Scientist: What is the target, and where does the binder sit?

Colleague: It is a response regulator from Mailhella, possibly just one domain of it. The site combines loops, a strand and neighbouring helices, with many nonpolar side chains and some polar and charged ones.

Scientist: The target sequence is: MEALVITPRPDFWDALRPAFAAHEASLRCVPTLEEGYALLRTSRFDLALLDLDVDTDALRKAAIGVLSINAMVNMASVCGMGEEKFHSAMEGLGLIMDLPRTPDEADIGRLLEALRVIMG

The starting binder, a nanobody, is: QVQLVETGGGLVQPGGSLKLSCAASGSTIRYDRMGWYRQAPGKQRELVATMAGNGATYSEDSVKGRFTISRDNAKNTVYLQMNSLKPEDTAVYYCNAARLSRNPKNYWGQGTQVTVSS

Computed backbone of the complex, before any changes:
Amino acid sequence: MEALVITPRPDFWDALRPAFAAHEASLRCVPTLEEGYALLRTSRFDLALLDLDVDTDALRKAAIGVLSINAMVNMASVCGMGEEKFHSAMEGLGLIMDLPRTPDEADIGRLLEALRVIMG
Amino acid sequence: QVQLVETGGGLVQPGGSLKLSCAASGSTIRYDRMGWYRQAPGKQRELVATMAGNGATYSEDSVKGRFTISRDNAKNTVYLQMNSLKPEDTAVYYCNAARLSRNPKNYWGQGTQVTVSS
């Protein structure tokens, strides 16, 4: 299982690599949305994790951009917007979950288990 | 809670066309990622085409340009238009709905046989 992480804070995600590995997953961090898009055009990822500090409208645009490259890629966000707001704002765009701004190992486990259900 | 039923399979000659239908019941599939998969004898099930909830599509290279996925939300139905069929397209075709929610679900139909032979 391969995850692409689009993030301005790679050290934060590096600290979570053991949590990903516990679920047989690896991650690759890139610093910008454009670099993320470039990798999605040339490599296959099971998950694109959008750790962007942006508003809901910009997040929707980023997700639409991912789908325009590969409609099979699953996505998650890291905004902490709450479950009801997340589902109403992001419906139909392939985001499986919105994580808290500072996700922990349990959050990663919950995300990756949900991904396995969808991919099963 | 969602049930998927595929129809439209059959025997067709090489170069022919078929249109598969996947009717969903139980709840709307409007926002689901819908997909068509196929499984040939002795092979693993493989993705053919998919459509995200926003309408974006993806097709495997082996069928790109020949197969088209579409969705009619009013009929709660997904289609696969299959043109220029080849013997290697012979398989059971399955409809899939991936529902992204608090409790994600993955739904499969029972499949419809497509046989391309002279």
């Amino acid at each position: 299982m391969e995850a692409l992480v689009i993030t301005p804070r790679p050290d934060f995600w590096d600290a979570l690599r053991p949590a990903f590995a516990a679920h047989e997953a690896s991650l690759r961090c890139v610093p910008t949305l454009e670099e993320g898009y470039a990798l999605l055009r040339t490599s296959r990822f099971d998950l694109a994790l959008l750790d962007l500090d942006v508003d809901t409208d910009a997040l929707r645009k980023a997700a639409i951009g991912v789908l325009s490259i590969n409609a099979m890629v699953n996505m998650a966000s890291v905004c902490g917007m709450g479950e009801e707001k997340f589902h109403s704002a992001m419906e139909g765009l392939g985001l499986i979950m919105d994580l808290p701004r500072t996700p922990d190992e349990a959050d990663i486990g919950r995300l990756l288990e949900a991904l396995r259900v969808i991919m099963g | 809670q969602v049930q998927l039923v595929e129809t439209g399979g059959g025997l067709v000659q090489p170069g022919g066309s078929l249109k598969l239908s996947c009717a969903a019941s139980g709840s709307t599939i409007r926002y689901d990622r819908m997909g068509w998969y196929r499984q040939a004898p002795g092979k693993q099930r493989e993705l053919v085409a998919t459509m995200a909830g926003n309408g974006a599509t993806y097709s495997e290279d082996s069928v790109k340009g020949r197969f088209t996925i579409s969705r009619d939300n009013a009929k709660n139905t997904v289609y696969l238009q299959m043109n220029s069929l080849k013997p290697e397209d012979t398989a059971v075709y399955y409809c899939n709905a991936a529902r992204l929610s608090r409790n994600p679900k993955n739904y499969w139909g029972q499949g419809t046989q497509v046989t391309v032979s002279s």

Colleague: Numbering runs sequentially along each chain, with no antibody scheme. The structures and binding outcomes are all computed, and none has experimental support.

Scientist: Does Ala56Gly, in CDR2, make the nanobody a weaker binder?

Colleague: Yes, far weaker in the prediction. Ala56 rests against the target's Leu67, and with glycine no reliable binding arrangement emerges. Losing the methyl group may remove a useful contact or make the loop too flexible. The starting design remains the current lead.

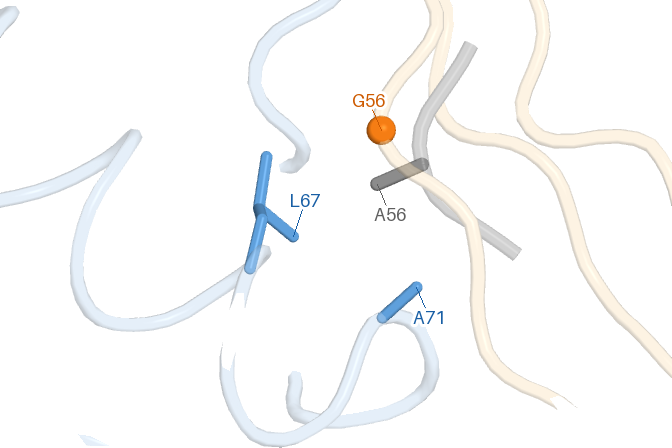
Ala56Gly near target Leu67 and Ala71, with the old side chain gray, the new one orange and target residues blue. Throughout, dashed lines are the polar contacts of just the one model drawn; only those that persist from model to model count as bonds in the text.

Scientist: Does Leu100Phe, in CDR3, give the target a stronger partner than the current lead?

Colleague: Yes, a much stronger one is predicted. Leucine touches the target's Gly94, Ile96 and Ile118. Phenylalanine keeps those and reaches Asn74 and Leu95, so its broad ring probably fills this largely nonpolar patch better. Binder Asn106 and Trp108 also gain contacts with target Gly120. This mutant becomes the current lead.

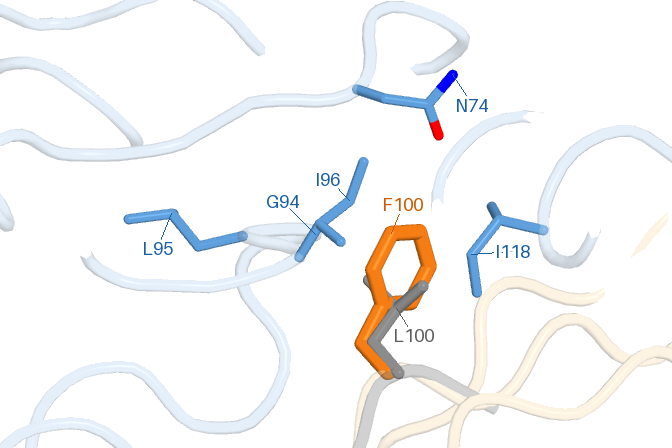
Leu100Phe beside target Asn74, Gly94, Leu95, Ile96 and Ile118.

Scientist: Is Ala98Val, also in CDR3, neutral for binding?

Colleague: No, it's predicted to be beneficial. Alanine only grazes the target's Ile118, while valine sits against it, plausibly closing a hydrophobic gap. Binder Arg102 gains a backbone hydrogen bond with target Ile96, and binder Pro104 meets target Val117. The Gly120 contacts disappear, as does a salt bridge from binder Glu60 to target Arg44. Val98 joins Phe100 in the current lead.

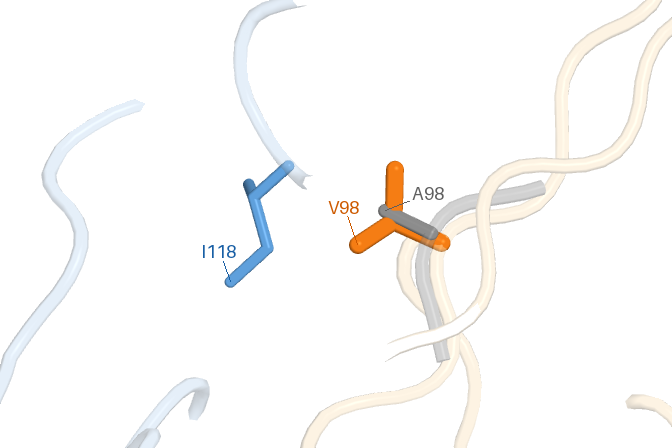
Ala98Val beside target Ile118.

Scientist: Does Arg102Tyr, further along CDR3, weaken binding?

Colleague: No, predicted binding is about the same. Arginine lies against the target's Glu83 and Met97 and forms a salt bridge with Glu83. Tyrosine gives up that bridge but keeps both neighbours and the backbone bond to Ile96, adding contact with Phe86 and a hydrogen bond to the Asp98 backbone. With no net gain, Arg102 stays.

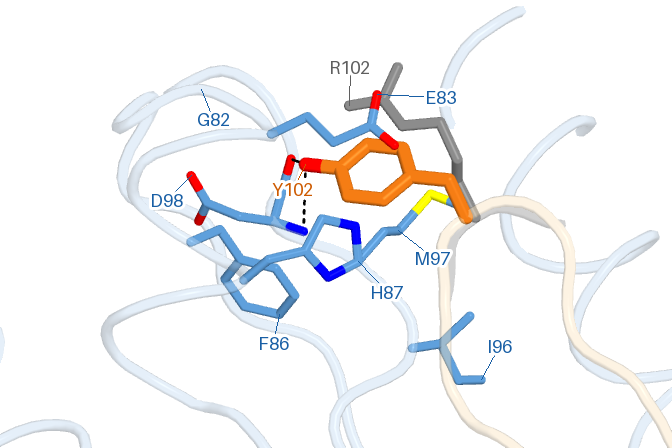
Arg102Tyr among target Glu83, Phe86, Ile96, Met97 and Asp98.

Scientist: Would Arg33Met, in CDR1, make a stronger partner?

Colleague: No, a far weaker one is expected. Arg33 leans on the target's Met72 and hydrogen-bonds to its backbone and to Asn74. The mutant has no dependable docked position. Methionine is long and flexible too, but cannot donate those hydrogen bonds, which likely explains the loss. Arg33 is kept.

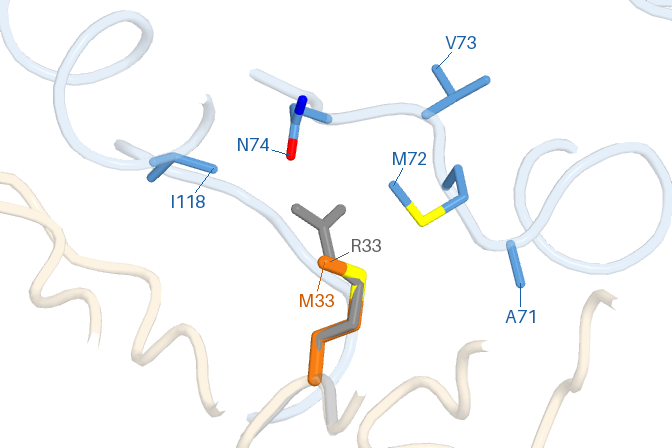
Arg33Met laid onto the earlier design's pose, near target Met72, Val73 and Asn74.

Scientist: Is Ala56Ser a neutral replacement?

Colleague: Yes, essentially neutral in the model. Serine touches the target's Leu67 just as alanine does. Set beside glycine, this suggests that having a small side chain matters, while an added hydroxyl makes little difference. The current lead keeps alanine.

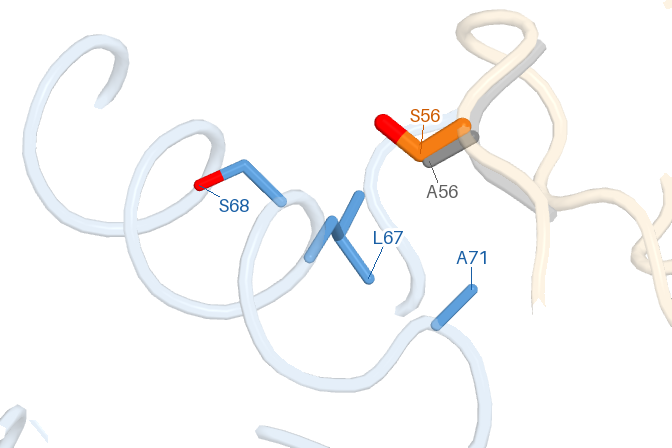
Ala56Ser near target Leu67, Ser68 and Ala71.

Scientist: Does Arg102Ala make it a weaker binder?

Colleague: No, computed binding hardly changes. Alanine loses the salt bridge and the contacts with the target's Glu83 and Met97, leaving only the backbone hydrogen bond to Ile96. All three residues tried here share that bond, so the side chain seems to contribute little. The current lead is unchanged.

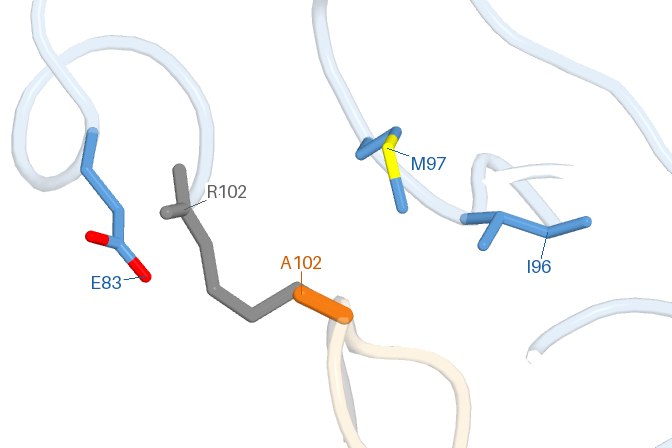
Arg102Ala near target Glu83, Ile96 and Met97.

Scientist: Does Tyr31Pro, in CDR1, give the target a stronger partner?

Colleague: No, the prediction is a much weaker one. Tyrosine lies across the target's Glu91 and Gly92, whereas proline makes no lasting contact. The backbone bonds from binder Gly53 to target Gly92 and from binder Arg102 to target Ile96 vanish, and Phe100 leaves target Asn74. Proline's constrained backbone may add distortion to the loss of the aromatic ring. Tyr31 stays.

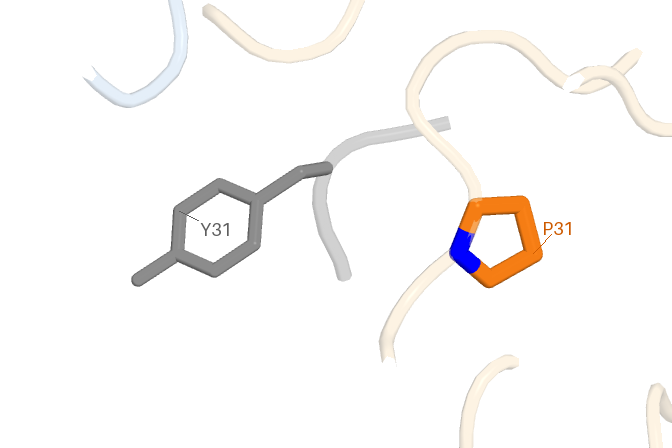
Tyr31Pro, with the old binder laid onto the new pose and no target residue close enough to be drawn.

Scientist: Is Tyr31Asp neutral as far as binding goes?

Colleague: No, it's predicted to be detrimental. Aspartate still touches the target's Gly92, but puts a negative charge near Glu91, where the tyrosine used to rest. Binder Phe100 also loses target Asn74, Leu95 and Ile96. Repulsion and the missing ring could both contribute, and the replacement is dropped.

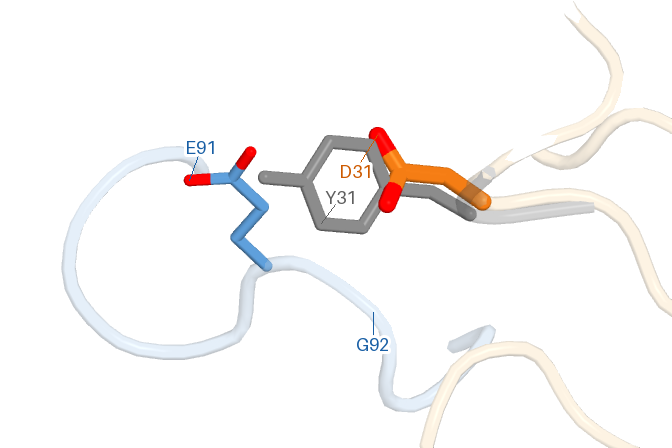
Tyr31Asp beside target Glu91 and Gly92.

Scientist: Does Phe100Tyr weaken binding?

Colleague: No, modelled binding is about equal. Tyrosine keeps all of phenylalanine's contacts and adds a hydrogen bond to the target's Asn74. That bond may only repay the cost of taking a hydroxyl out of water. Phe100 remains in the current lead.

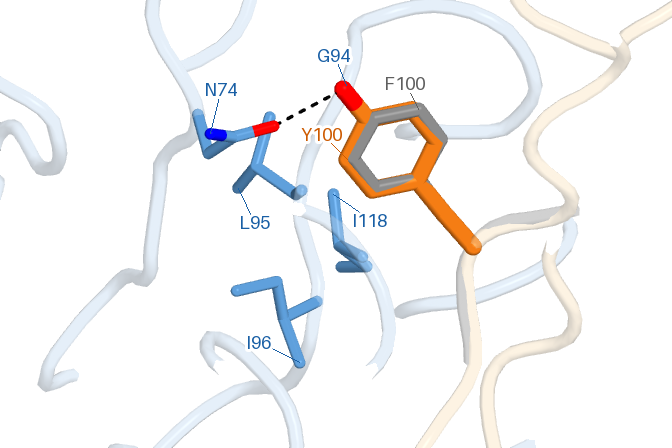
Phe100Tyr beside target Asn74, Gly94, Leu95, Ile96 and Ile118.

Scientist: Would Phe100Gln give a stronger partner than the current lead?

Colleague: No, a far weaker one, by prediction. Glutamine hydrogen-bonds to the target's Asn74 and the Gly94 backbone and still touches Ile96, but loses Leu95 and Ile118. Elsewhere, binder Arg33 no longer leans on target Met72, Arg102 loses its bond to Ile96, and Pro104 leaves Val117. Polar bonds apparently cannot substitute for the ring's nonpolar surface, so phenylalanine stays.

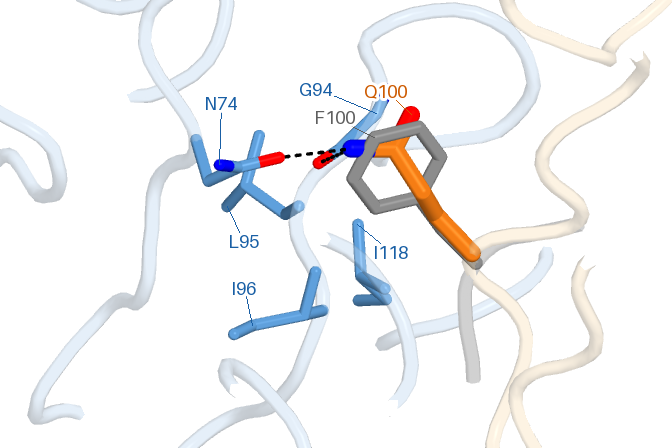
Phe100Gln near target Asn74, Gly94, Leu95, Ile96 and Ile118.

Scientist: Is Arg33Asn a neutral change?

Colleague: No, it's computed to be severely detrimental. Where arginine bridges the target's Met72 and Asn74, asparagine yields no convincing complex. It can donate hydrogen bonds but is much shorter. Together with methionine, this suggests the position needs both reach and donors, and perhaps the positive charge. Arg33 is retained.

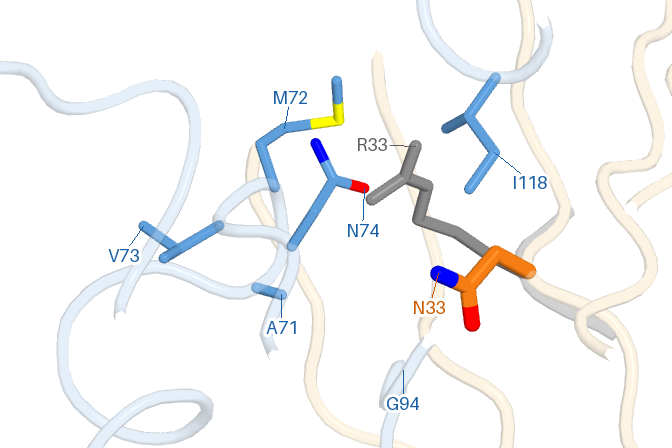
Arg33Asn laid onto the earlier design's pose, near target Met72, Asn74 and Gly94.

Scientist: Does Phe100Asp make the nanobody a weaker binder?

Colleague: Yes, predicted binding is far weaker, and the model cannot place the binder with confidence. A short, charged side chain would be costly to bury where the ring meets the target's Leu95, Ile96 and Ile118, and would cover little of that surface. The current lead stands.

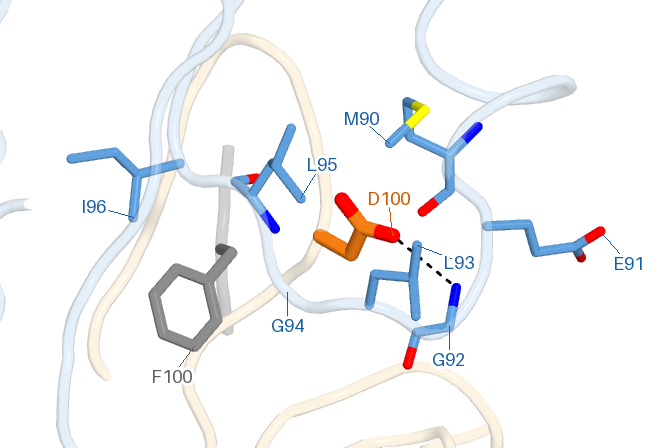
Phe100Asp near target Leu93, Gly94, Leu95 and Ile96.

Scientist: Does Tyr31Asn offer the target a stronger partner?

Colleague: No, a weaker one is expected. Asparagine keeps tyrosine's contacts with the target's Glu91 and Gly92 and adds a hydrogen bond to Glu91. Yet binder Phe100 loses target Asn74, Leu95 and Ile96, just as with aspartate. Charge alone therefore seems an insufficient explanation, and tyrosine's bulk may help seat Phe100. Tyr31 is kept.

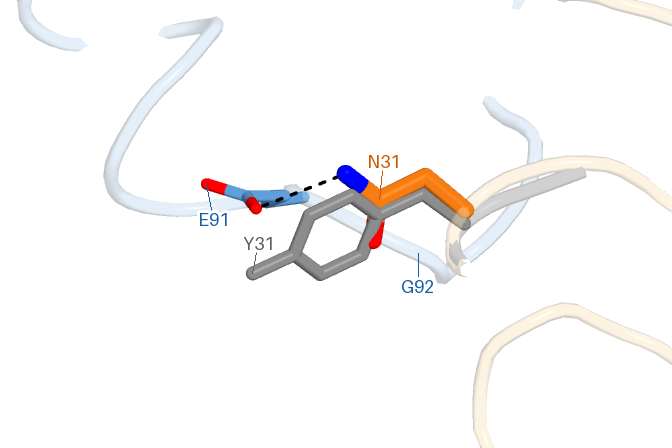
Tyr31Asn beside target Glu91 and Gly92.

Scientist: Is Phe100Gly neutral for binding?

Colleague: No, the prediction is strongly detrimental, with no trustworthy bound arrangement. Glycine has no side chain to cover the target's Leu95, Ile96 and Ile118, and may also loosen CDR3. It brings no polar group, so losing the ring appears harmful even without a burial penalty. Phe100 stays.

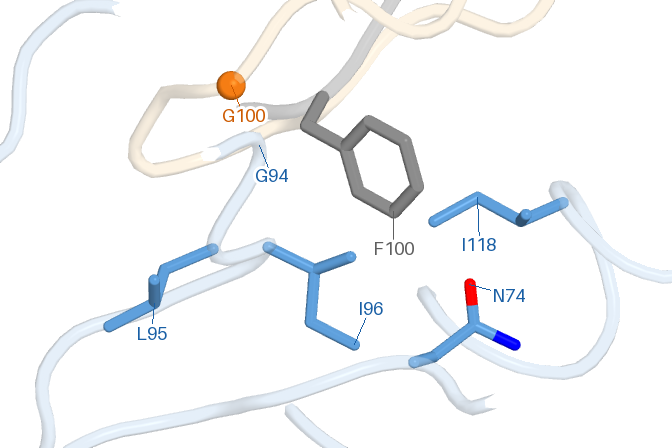
Phe100Gly near target Asn74, Gly94, Leu95, Ile96 and Ile118.

Scientist: Does Ala52Leu, in CDR2, weaken binding?

Colleague: Yes, greatly, in the prediction. Both residues touch the target's Leu67, but with leucine, binder Ala56 loses Leu67, Tyr31 loses target Gly92, and Arg33 loses its bond to the target's Met72 backbone. The larger side chain probably wedges the surfaces apart. Alanine is retained.

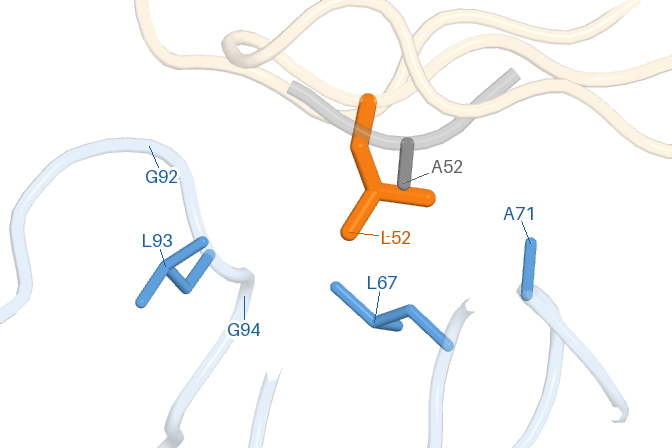
Ala52Leu near target Leu67, Ala71, Gly92 and Leu93.

Scientist: Which design is best overall?

Colleague: The one carrying Leu100Phe and Ala98Val. It is predicted to bind far better than the starting nanobody, with a confidently modelled interface.

Its sequence is: QVQLVETGGGLVQPGGSLKLSCAASGSTIRYDRMGWYRQAPGKQRELVATMAGNGATYSEDSVKGRFTISRDNAKNTVYLQMNSLKPEDTAVYYCNAVRFSRNPKNYWGQGTQVTVSS

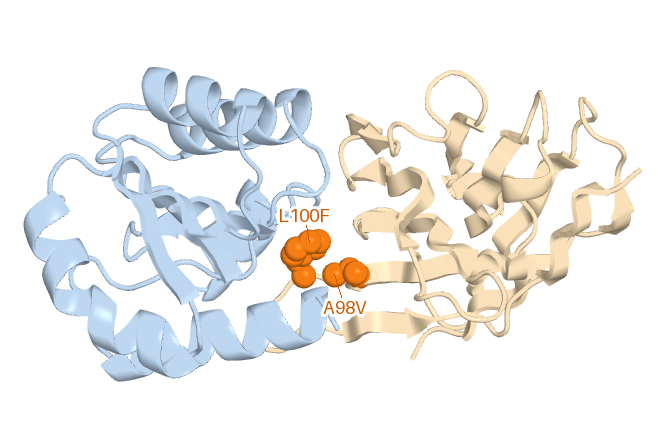
The whole final complex, with the target pale blue, the binder pale orange and the side chains that differ from the start as orange spheres.

Scientist: So what does this target want from a binder?

Colleague: The predictions favor an aromatic ring at binder position 100, phenylalanine or tyrosine, covering the target's Gly94, Leu95, Ile96 and Ile118, with valine at 98 also meeting Ile118. They favor arginine at 33 to reach the target's Met72 backbone and Asn74, and tyrosine at 31 against Glu91 and Gly92. Beside the target's Leu67, small side chains suit: alanine at 52, and alanine or serine at 56. Position 102 accepts arginine, tyrosine or alanine, each keeping the backbone bond to target Ile96.

They argue against glutamine, aspartate or glycine at 100, methionine or asparagine at 33, proline or short polar residues at 31, leucine's bulk at 52 and glycine at 56. Above all, they favor a close fit over the nonpolar patch, and disfavor trading the rings at 31 and 100 for extra hydrogen bonds.